The target was a DUF3081 domain-containing protein from Gammaproteobacteria.

Target sequence: MEKEHKIDVKQALRVFDKATREGEKRDDGWHYRGLTCSTDFDGYTVFISDGRAQLTVFFHNKYTVDYGNPLELQEFVDLLAKIDRADS

Starting nanobody, numbered sequentially along the chain: EVQLLESGGGEVQPGGSLRLSCAASGFTVSSYGMSWYRQAPGKQREWVSHISKSGNTLYAESVKGRFTISRDNAKNTLYLQMSSLRAEDTAVYYCARLSFDDGTPSYVWGQGTLVTVKP

Predicted starting complex, target first:
């Protein structure tokens, strides 16, 4: 029963789309509701962070997430879900 | 000074094997996510494989089962073991370090090493 990643990649990509449409664009990416969202130069890799957890989504929805502890991961997952559910 | 230096590229026949190396300096490879990308002539650079700080590995579907990413922390070196090589694997291969600065991603790239699979 080891830790499992809780990332819903389709949800994360919907949140990314909202951030690029409604967020404030800055030098480091789009800032939106506590997230910083960006892509690398080729546009295939997506980055989403809340300052504590860092989600990287590679091509074909492969992903990795970096976090300090399980609470940070859970808070990040909860934030993605909250933003996904919010009206635009 | 952070640097990545790829080596091990060359010409190989279809079905052959090759091991790419990426020697790192100025940082510890096990402290970062590390990736391999490749770029074939006339195509965009594409992701090939990733190893996380914790050692979890990911592969693009086109290479899964044929390529293995690994690292040797004592040598501070990232590897890509390639087997069952095909003509479509011909490309310049790049290693990359992924880090985050206040949530902002940053890549450090090597110069690349050419792999040619003869037709």
């Amino acid at each position: 029963m080891e830790k499992e990643h809780k990332i819903d990649v389709k949800q994360a990509l919907r949140v990314f789309d909202k951030a690029t449409r409604e967020g404030e664009k800055r030098d480091d990416g789009w800032h939106y509701r506590g997230l910083t969202c960006s892509t690398d130069f080729d546009g295939y890799t997506v980055f989403i962070s809340d300052g504590r957890a860092q989600l990287t989504v590679f091509f074909h929805n492969k992903y990795t997430v970096d976090y300090g502890n399980p609470l940070e991961l859970q808070e990040f997952v909860d934030l993605l879900a909250k933003i996904d559910r919010a009206d635009s | 000074e952070v640097q990545l230096l790829e080596s091990g590229g060359g010409e190989v026949q279809p079905g052959g094997s090759l091991r790419l190396s990426c020697a790192a300096s100025g940082f510890t490879v096990s402290s970062y996510g590390m990736s391999w990308y490749r770029q074939a002539p006339g195509k965009q650079r594409e992701w090939v494989s990733h190893i996380s700080k914790s050692g979890n590995t990911l592969y693009a579907e086109s290479v899964k089962g044929r390529f293995t990413i690994s690292r040797d922390n004592a040598k501070n070196t990232l590897y890509l073991q390639m087997s069952s090589l095909r003509a479509e694997d011909t490309a310049v291969y790049y290693c990359a370090r992924l880090s985050f600065d206040d949530g902002t991603p940053s890549y450090v790239w090597g110069q690349g090493t050419l792999v040619t699979v003869k037709p």

Every structure and outcome here reflects how a prediction model saw the interface, and none was measured in a lab.

## Trial 1: S35N and F100R

Mutating the binder with S35N in CDR1 and F100R in CDR3 gave a predicted loss against the starting design. S35 had only grazed target F58, whereas F100 had packed against target F47 and Q54, both on strands. The model could not place the variant confidently. Putting a charge where an aromatic ring had met another may have been costly, though the two mutations were not tested separately.

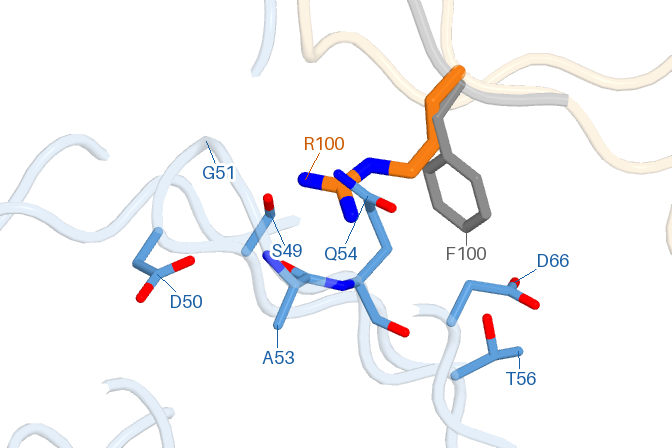
F100R laid onto the earlier design's pose near target Q54 and T56, with the old side chain gray, the new one orange and target residues blue. Only one of the repeated predictions is pictured each time, with dashes for its possible hydrogen bonds; only those that persist from model to model count as bonds in the text.

## Trial 2: N56I and Y107R

With N56I in CDR2 and Y107R in CDR3, the nanobody was less likely to bind than the start, by the model. N56 had brushed target H5, and Y107 had rested against target D40 and F47. Arginine could in principle pair with that aspartate, but no reliable pose emerged to show such a bridge or to reveal which mutation mattered.

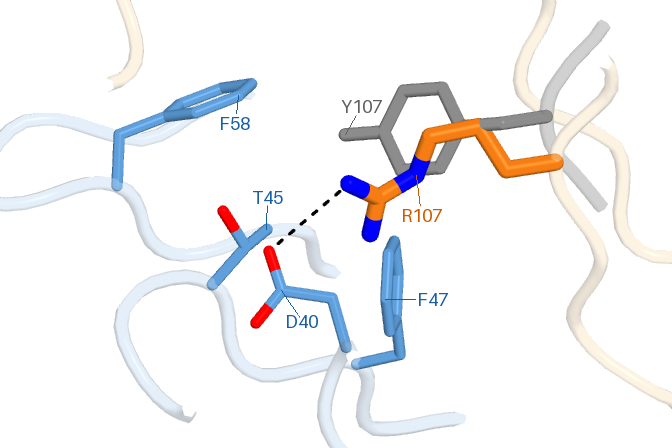
Y107R beside target D40, T45, F47 and F58.

## Trial 3: L58Y, Y59F and L98D

Combining L58Y and Y59F in CDR2 with L98D in CDR3 was expected to hurt. In the starting design, L58 lay against target F58 and Y63, Y59 scarcely reached target K62, and L98 packed against target F47 and T56. The variant's placement was uncertain. Burying a carboxylate beside a phenyl ring is generally unfavorable, which made L98D a plausible but unproven cause.

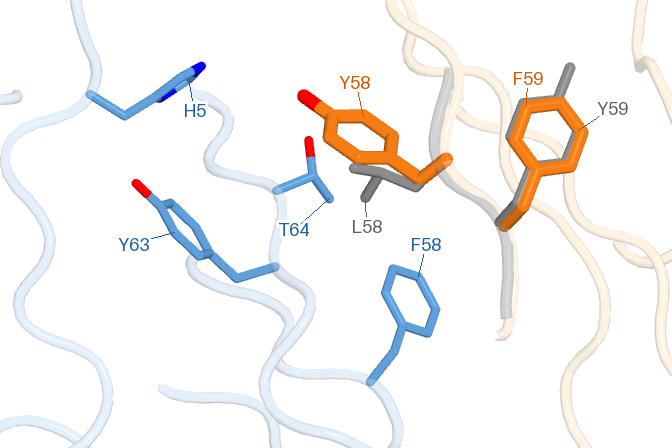
L58Y and Y59F laid onto the earlier design's pose, near target F58, Y63 and T64.

## Trial 4: L58I, Y59E and P105F

A predicted loss followed from L58I and Y59E in CDR2 together with P105F in CDR3. Two of the replaced residues had met aromatic side chains: L58 at target F58 and Y63, and P105 at target F47. Y59 had been marginal. A phenylalanine in place of the compact, rigid proline may have disturbed CDR3, but without a dependable pose the new contacts could not be read.

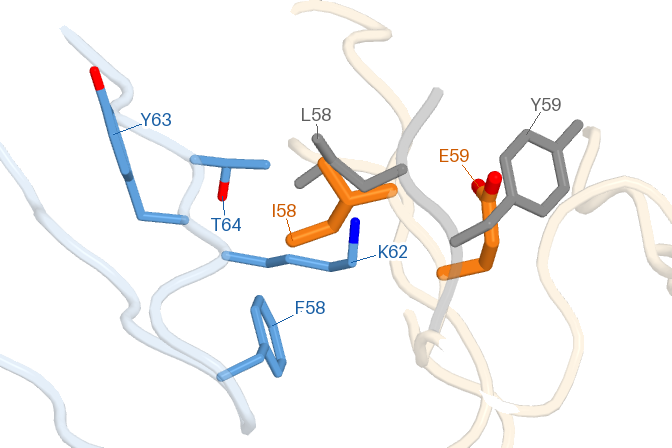
L58I and Y59E with target F58, K62, Y63 and T64.

## Trial 5: F100V, G103D and P105A

The CDR3 mutations F100V, G103D and P105A made binding less likely in the model's view. F100 and P105 had both leaned on target F47, while G103 had lightly touched target S49 and Q54. The model settled on no clear arrangement. Shrinking two neighbors of the same target ring may have left it poorly covered, and replacing glycine could also have restricted the loop.

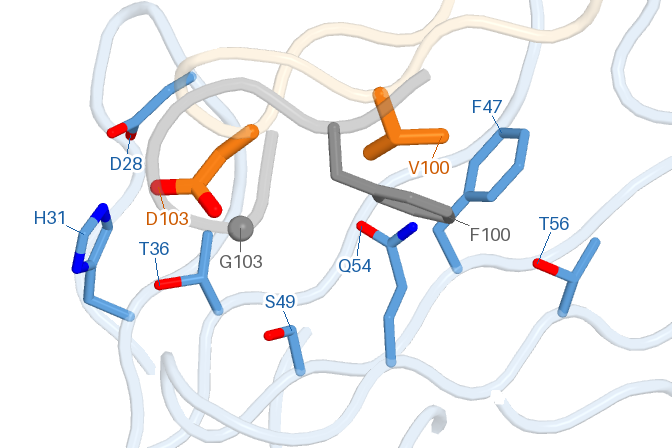
F100V and G103D among target residues including D28, F47, S49 and Q54.

## Trial 6: F100V and T104G

Pairing F100V with T104G in CDR3 was also expected to hurt, so the start remained the best design so far. The mutations removed the ring that met target F47 and Q54, along with the side chain of a threonine that had packed against and hydrogen-bonded to target D28. No trustworthy pose resulted. F100V had now featured in two losses, though never alone.

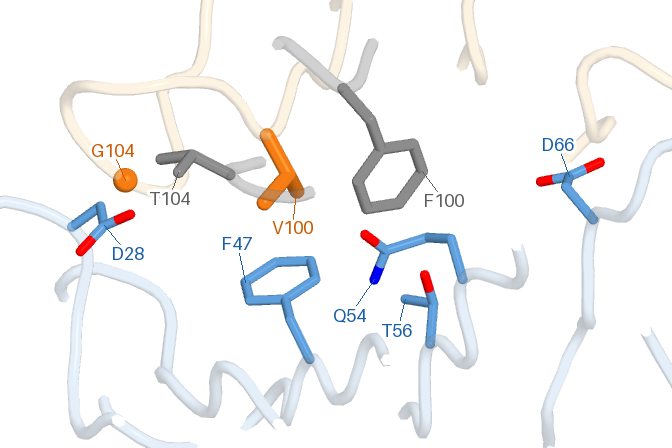
F100V and T104G near target D28, F47 and Q54.

## Trial 7: S54M and L58V

The CDR2 mutations S54M and L58V produced a large predicted gain, and both were carried forward. S54 had made no steady contact, but M54 packed against target D66 and Y67 and formed a backbone hydrogen bond to D66. V58 kept the contact with target F58 and exchanged target Y63 for T64.

Neighboring binder residues joined in: S52 packed against target T64 and hydrogen-bonded to target D66, which the backbone of binder K53 also engaged. The long, flexible methionine and the shorter valine may together have let CDR2 settle along this target strand, although neither could be credited individually.

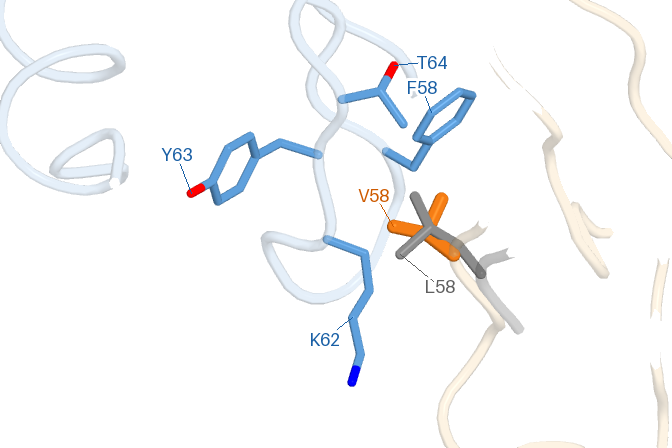
L58V against target F58, K62, Y63 and T64.

## Trial 8: G33P, N56Q and G103P

Adding G33P in CDR1, N56Q in CDR2 and G103P in CDR3 was expected to help, and this variant became the best design so far. N56 had only skimmed target T64 and V65. Q56, longer by one methylene, packed against T64 and hydrogen-bonded to the V65 backbone, suggesting that the amide benefited from extra reach.

P33 gained a faint contact with target D66, and P103 stayed as peripheral to target D28 as the glycine had been. Binder Y107 lost its packing against target F47. The prolines might have contributed by stiffening their loops, so the gain could not be assigned to glutamine alone.

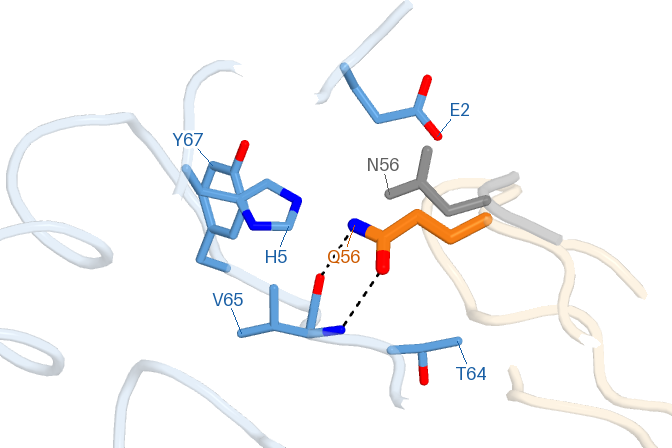
N56Q near target T64, V65 and Y67.

## Trial 9: M54H and Q56Y

Against the new best design so far, M54H and Q56Y in CDR2 brought a large predicted loss. H54 still packed against target Y67 and bonded to its backbone, but lacked methionine's contacts with target D66. Y56 lay against target E4, giving up glutamine's contacts with target T64 and V65.

Binder S52 also lost its hydrogen bond to target D66. A new bond from binder H50 to target T64 and restored packing of binder Y107 against target F47 did not compensate, which pointed to the importance of the D66 network.

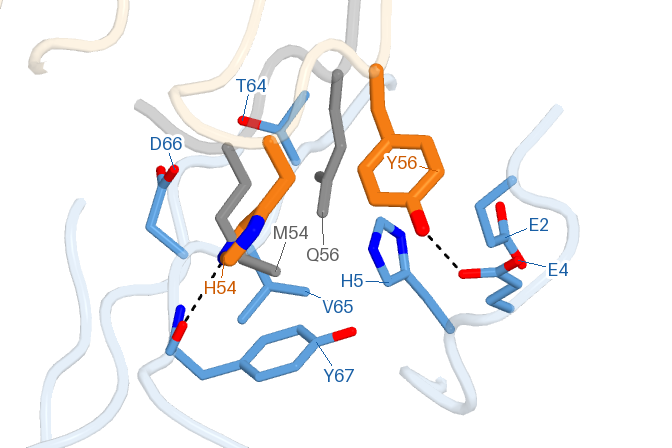
Q56Y and M54H with target E4, T64, V65, D66 and Y67.

## Trial 10: T104Y and Y107V

The model judged the nanobody much less likely to bind with T104Y and Y107V in CDR3. T104 by now only grazed target D27 and D28, and tyrosine added packing against D28. V107, however, made no steady contact where Y107 had covered target D40 and F41. Elsewhere, binder H50 gained a hydrogen bond to target T64, and binder F100 reached target S49. Valine's short reach probably outweighed these additions.

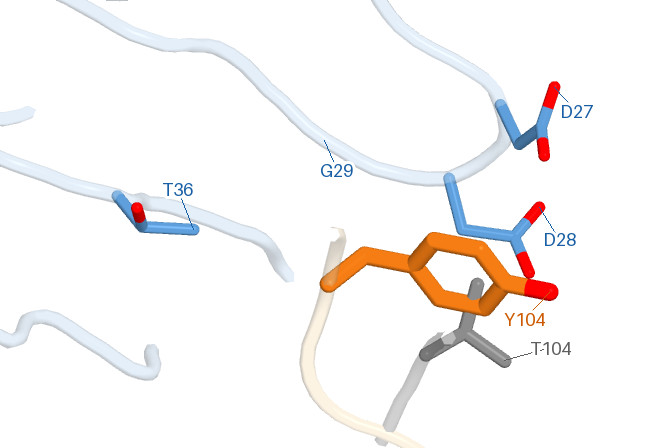
T104Y beside target D27, D28, G29 and T36.

## Trial 11: P103N and Y107K

P103N and Y107K, both in CDR3, were expected to hurt considerably. N103 remained at the fringe, near target D28, H31 and T36. K107 formed a salt bridge with target D40 in place of tyrosine's packing against D40 and F41. Binder Y37 traded its packing against target F41 for a hydrogen bond to D40, and binder P105 gained contact with target D28. The new polar pairings seemed a poor exchange for aromatic cover of F41, although losing the proline may also have mattered.

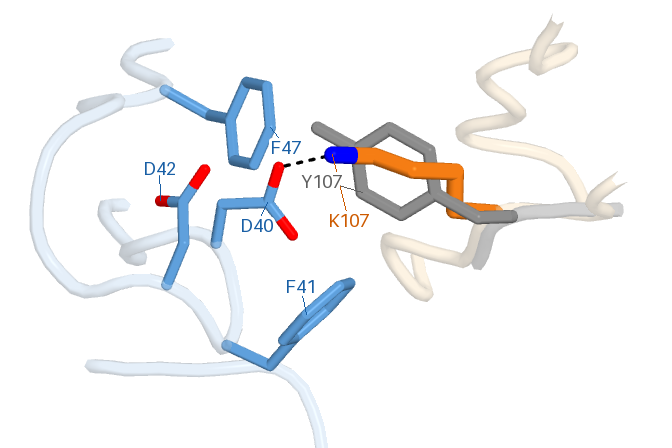
Y107K with target D40, F41, D42 and F47.

## Trial 12: V58N, L98W and F100Y

A large predicted loss came with V58N in CDR2 and L98W and F100Y in CDR3. V58 had sat against target F58 and T64, and both L98 and F100 had met target F47. The variant could not be positioned with confidence. A polar amide on one hydrophobic patch or extra bulk on the other could each have accounted for the result.

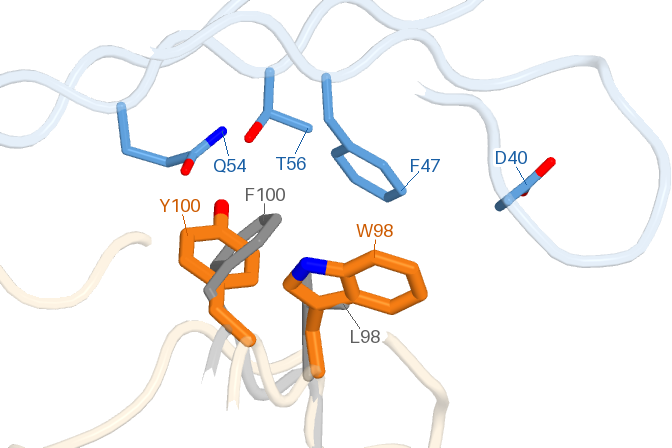
F100Y and L98W laid onto the earlier design's pose, near target D40, F47, Q54 and T56.

## Trial 13: S52T, Y59N and L98D

Binding became far less likely, by the model, with S52T and Y59N in CDR2 and L98D in CDR3. S52 had engaged target T64 and D66, Y59 had made a backbone hydrogen bond to target K62, and L98 had packed against target F47. No convincing pose remained. As in trial 3, aspartate beside F47 was a suspect, but again it had company.

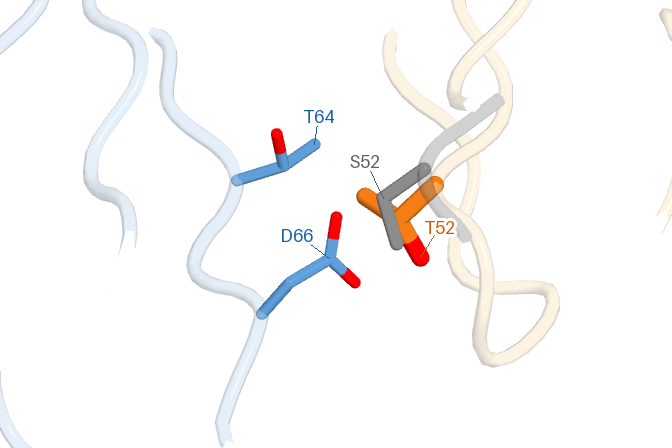
S52T laid onto the earlier design's pose, beside target T64 and D66.

## Trial 14: M54W and Y107N

Introducing M54W in CDR2 and Y107N in CDR3 led to a steep predicted loss. The mutations altered two separate patches, since M54 had contacted target D66 and Y67 and Y107 had contacted target D40 and F41. Tryptophan may have been too bulky and asparagine too small and polar, but the pose was too uncertain to check either idea.

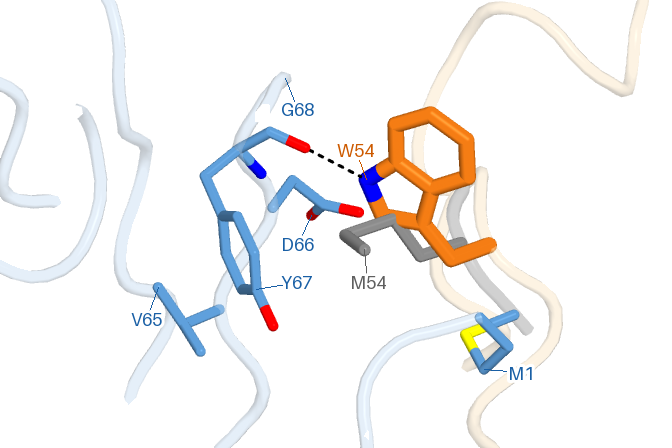
M54W near target V65, D66, Y67 and G68.

## Trial 15: S52T and F100L

S52T in CDR2 with F100L in CDR3 was expected to hurt badly. Threonine retained a hydroxyl but added a methyl group where serine had fitted against target T64 and D66. Leucine stayed hydrophobic but lacked the flat ring that had met target F47 and Q54. The model found no reliable placement, suggesting that exact shape mattered at one or both positions.

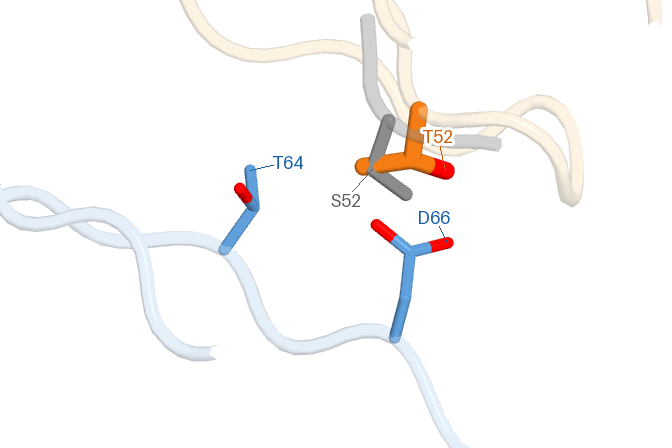
S52T with target T64 and D66.

## Trial 16: F100S and P105I

The CDR3 pair F100S and P105I left the nanobody much less likely to bind, according to the model. S100 lost target F47 and only brushed target Q54. I105 made no steady contact where proline had packed against target S38 and F47. Although binder P103 gained packing against target D28, the loss of two partners for F47 offered a likely explanation.

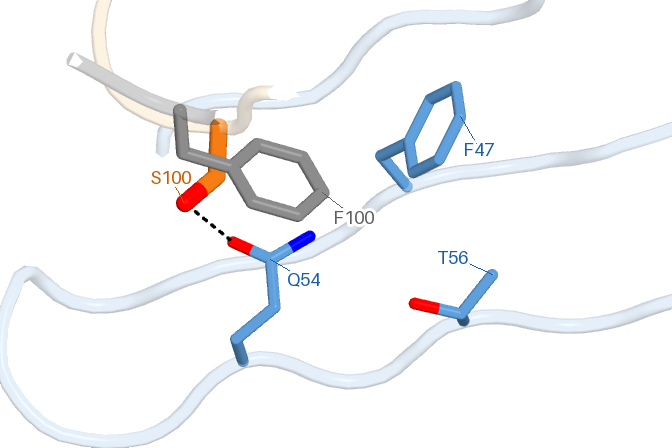
F100S beside target F47, Q54 and T56.

## Trial 17: Q56T and P105Q

The predicted loss was large for Q56T in CDR2 combined with P105Q in CDR3. Threonine may have been too short to reach the backbone of target V65 as Q56 had. At position 105, a flexible polar side chain replaced the ring that had rested on target S38 and F47. With the variant's pose unresolved, both explanations remained inferences.

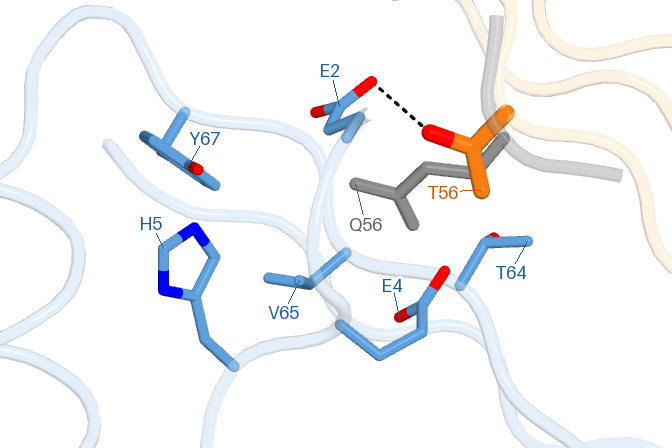
Q56T among target residues including T64, V65 and Y67.

## Trial 18: M54S and T104R

The CDR2 reversion M54S, together with T104R in CDR3, was expected to hurt. S54 kept the backbone hydrogen bond to target D66 and added another bond to it, but lost methionine's packing against target D66 and Y67. R104, like threonine, hardly touched target D27 and D28 despite its complementary charge, while binder P103 gained packing against D28. The extra hydrogen bond apparently did not replace the lost packing, though a cost from arginine could not be excluded.

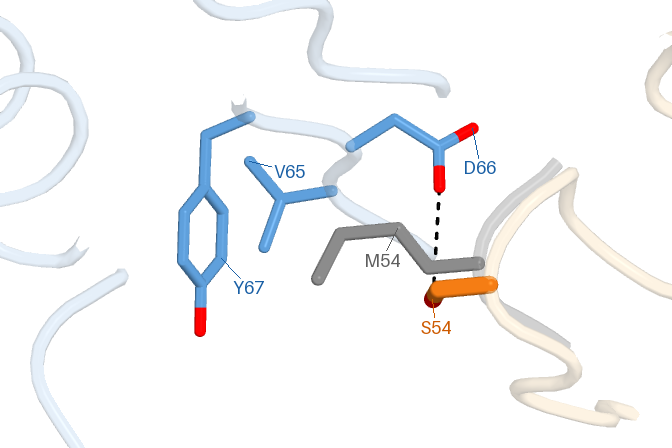
M54S with target V65, D66 and Y67.

## Trial 19: S52R and T104S

S52R in CDR2 and T104S in CDR3 gave a large predicted loss. S52 had packed against target T64 and bonded to target D66, whereas T104 had been peripheral. The model could not locate the variant reliably on the target. Crowding by arginine in a space suited to serine seemed the likelier cause, even with an aspartate nearby.

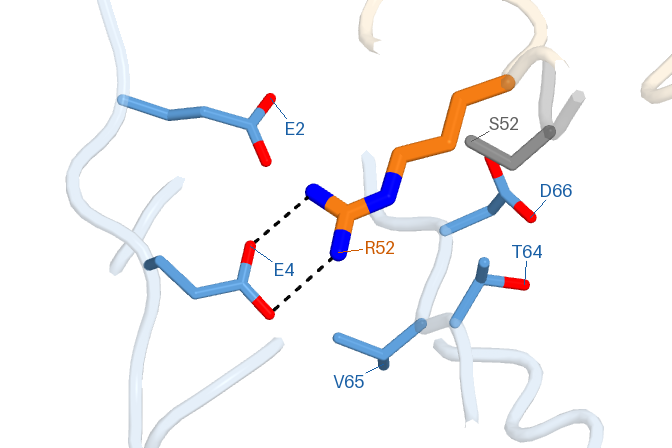
S52R near target T64, V65 and D66.

## The resulting design

The best design overall came from trial 8 and carried G33P, S54M, N56Q, L58V and G103P. Its interface was predicted with confidence, and by the model it was far more likely to bind than the start.

Final sequence: EVQLLESGGGEVQPGGSLRLSCAASGFTVSSYPMSWYRQAPGKQREWVSHISKMGQTVYAESVKGRFTISRDNAKNTLYLQMSSLRAEDTAVYYCARLSFDDPTPSYVWGQGTLVTVKP

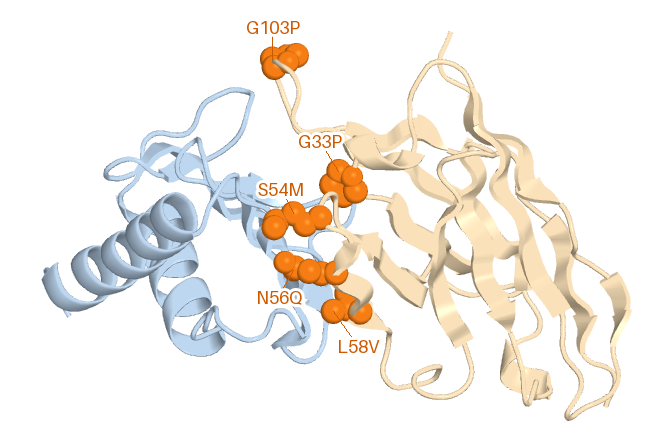
The whole final complex, with the target pale blue, the binder pale orange and side chains that differ from the start shown as orange spheres.

## What the predictions favored

Along target T64 to Y67, the predictions favored a closely fitted CDR2 that combined hydrogen bonds with packing. On the binder, that meant a small serine at 52, backbone bonds from 53 and 54 to target D66, a flexible hydrophobic methionine at 54, a long amide at 56 and a compact valine at 58.

The target's phenylalanines were best served by nonpolar or aromatic cover. Binder L98, F100 and P105 surrounded target F47, binder Y37, Y107 and W109 met target F41, and binder W47, H50 and V58 met target F58. Target K62 formed a salt bridge with binder E61 but also lay near the like charge of binder K64. No framework position was mutated.

The predictions argued against enlarging binder position 52, placing aromatic rings at 54 and 56, introducing charge at 98, 100 or 107, or giving up the rings of F100, P105 and Y107. Since every trial combined mutations, these preferences were inferred from groups of changes. The recurring pattern was that a new salt bridge or hydrogen bond did not rescue predicted binding when established packing was lost.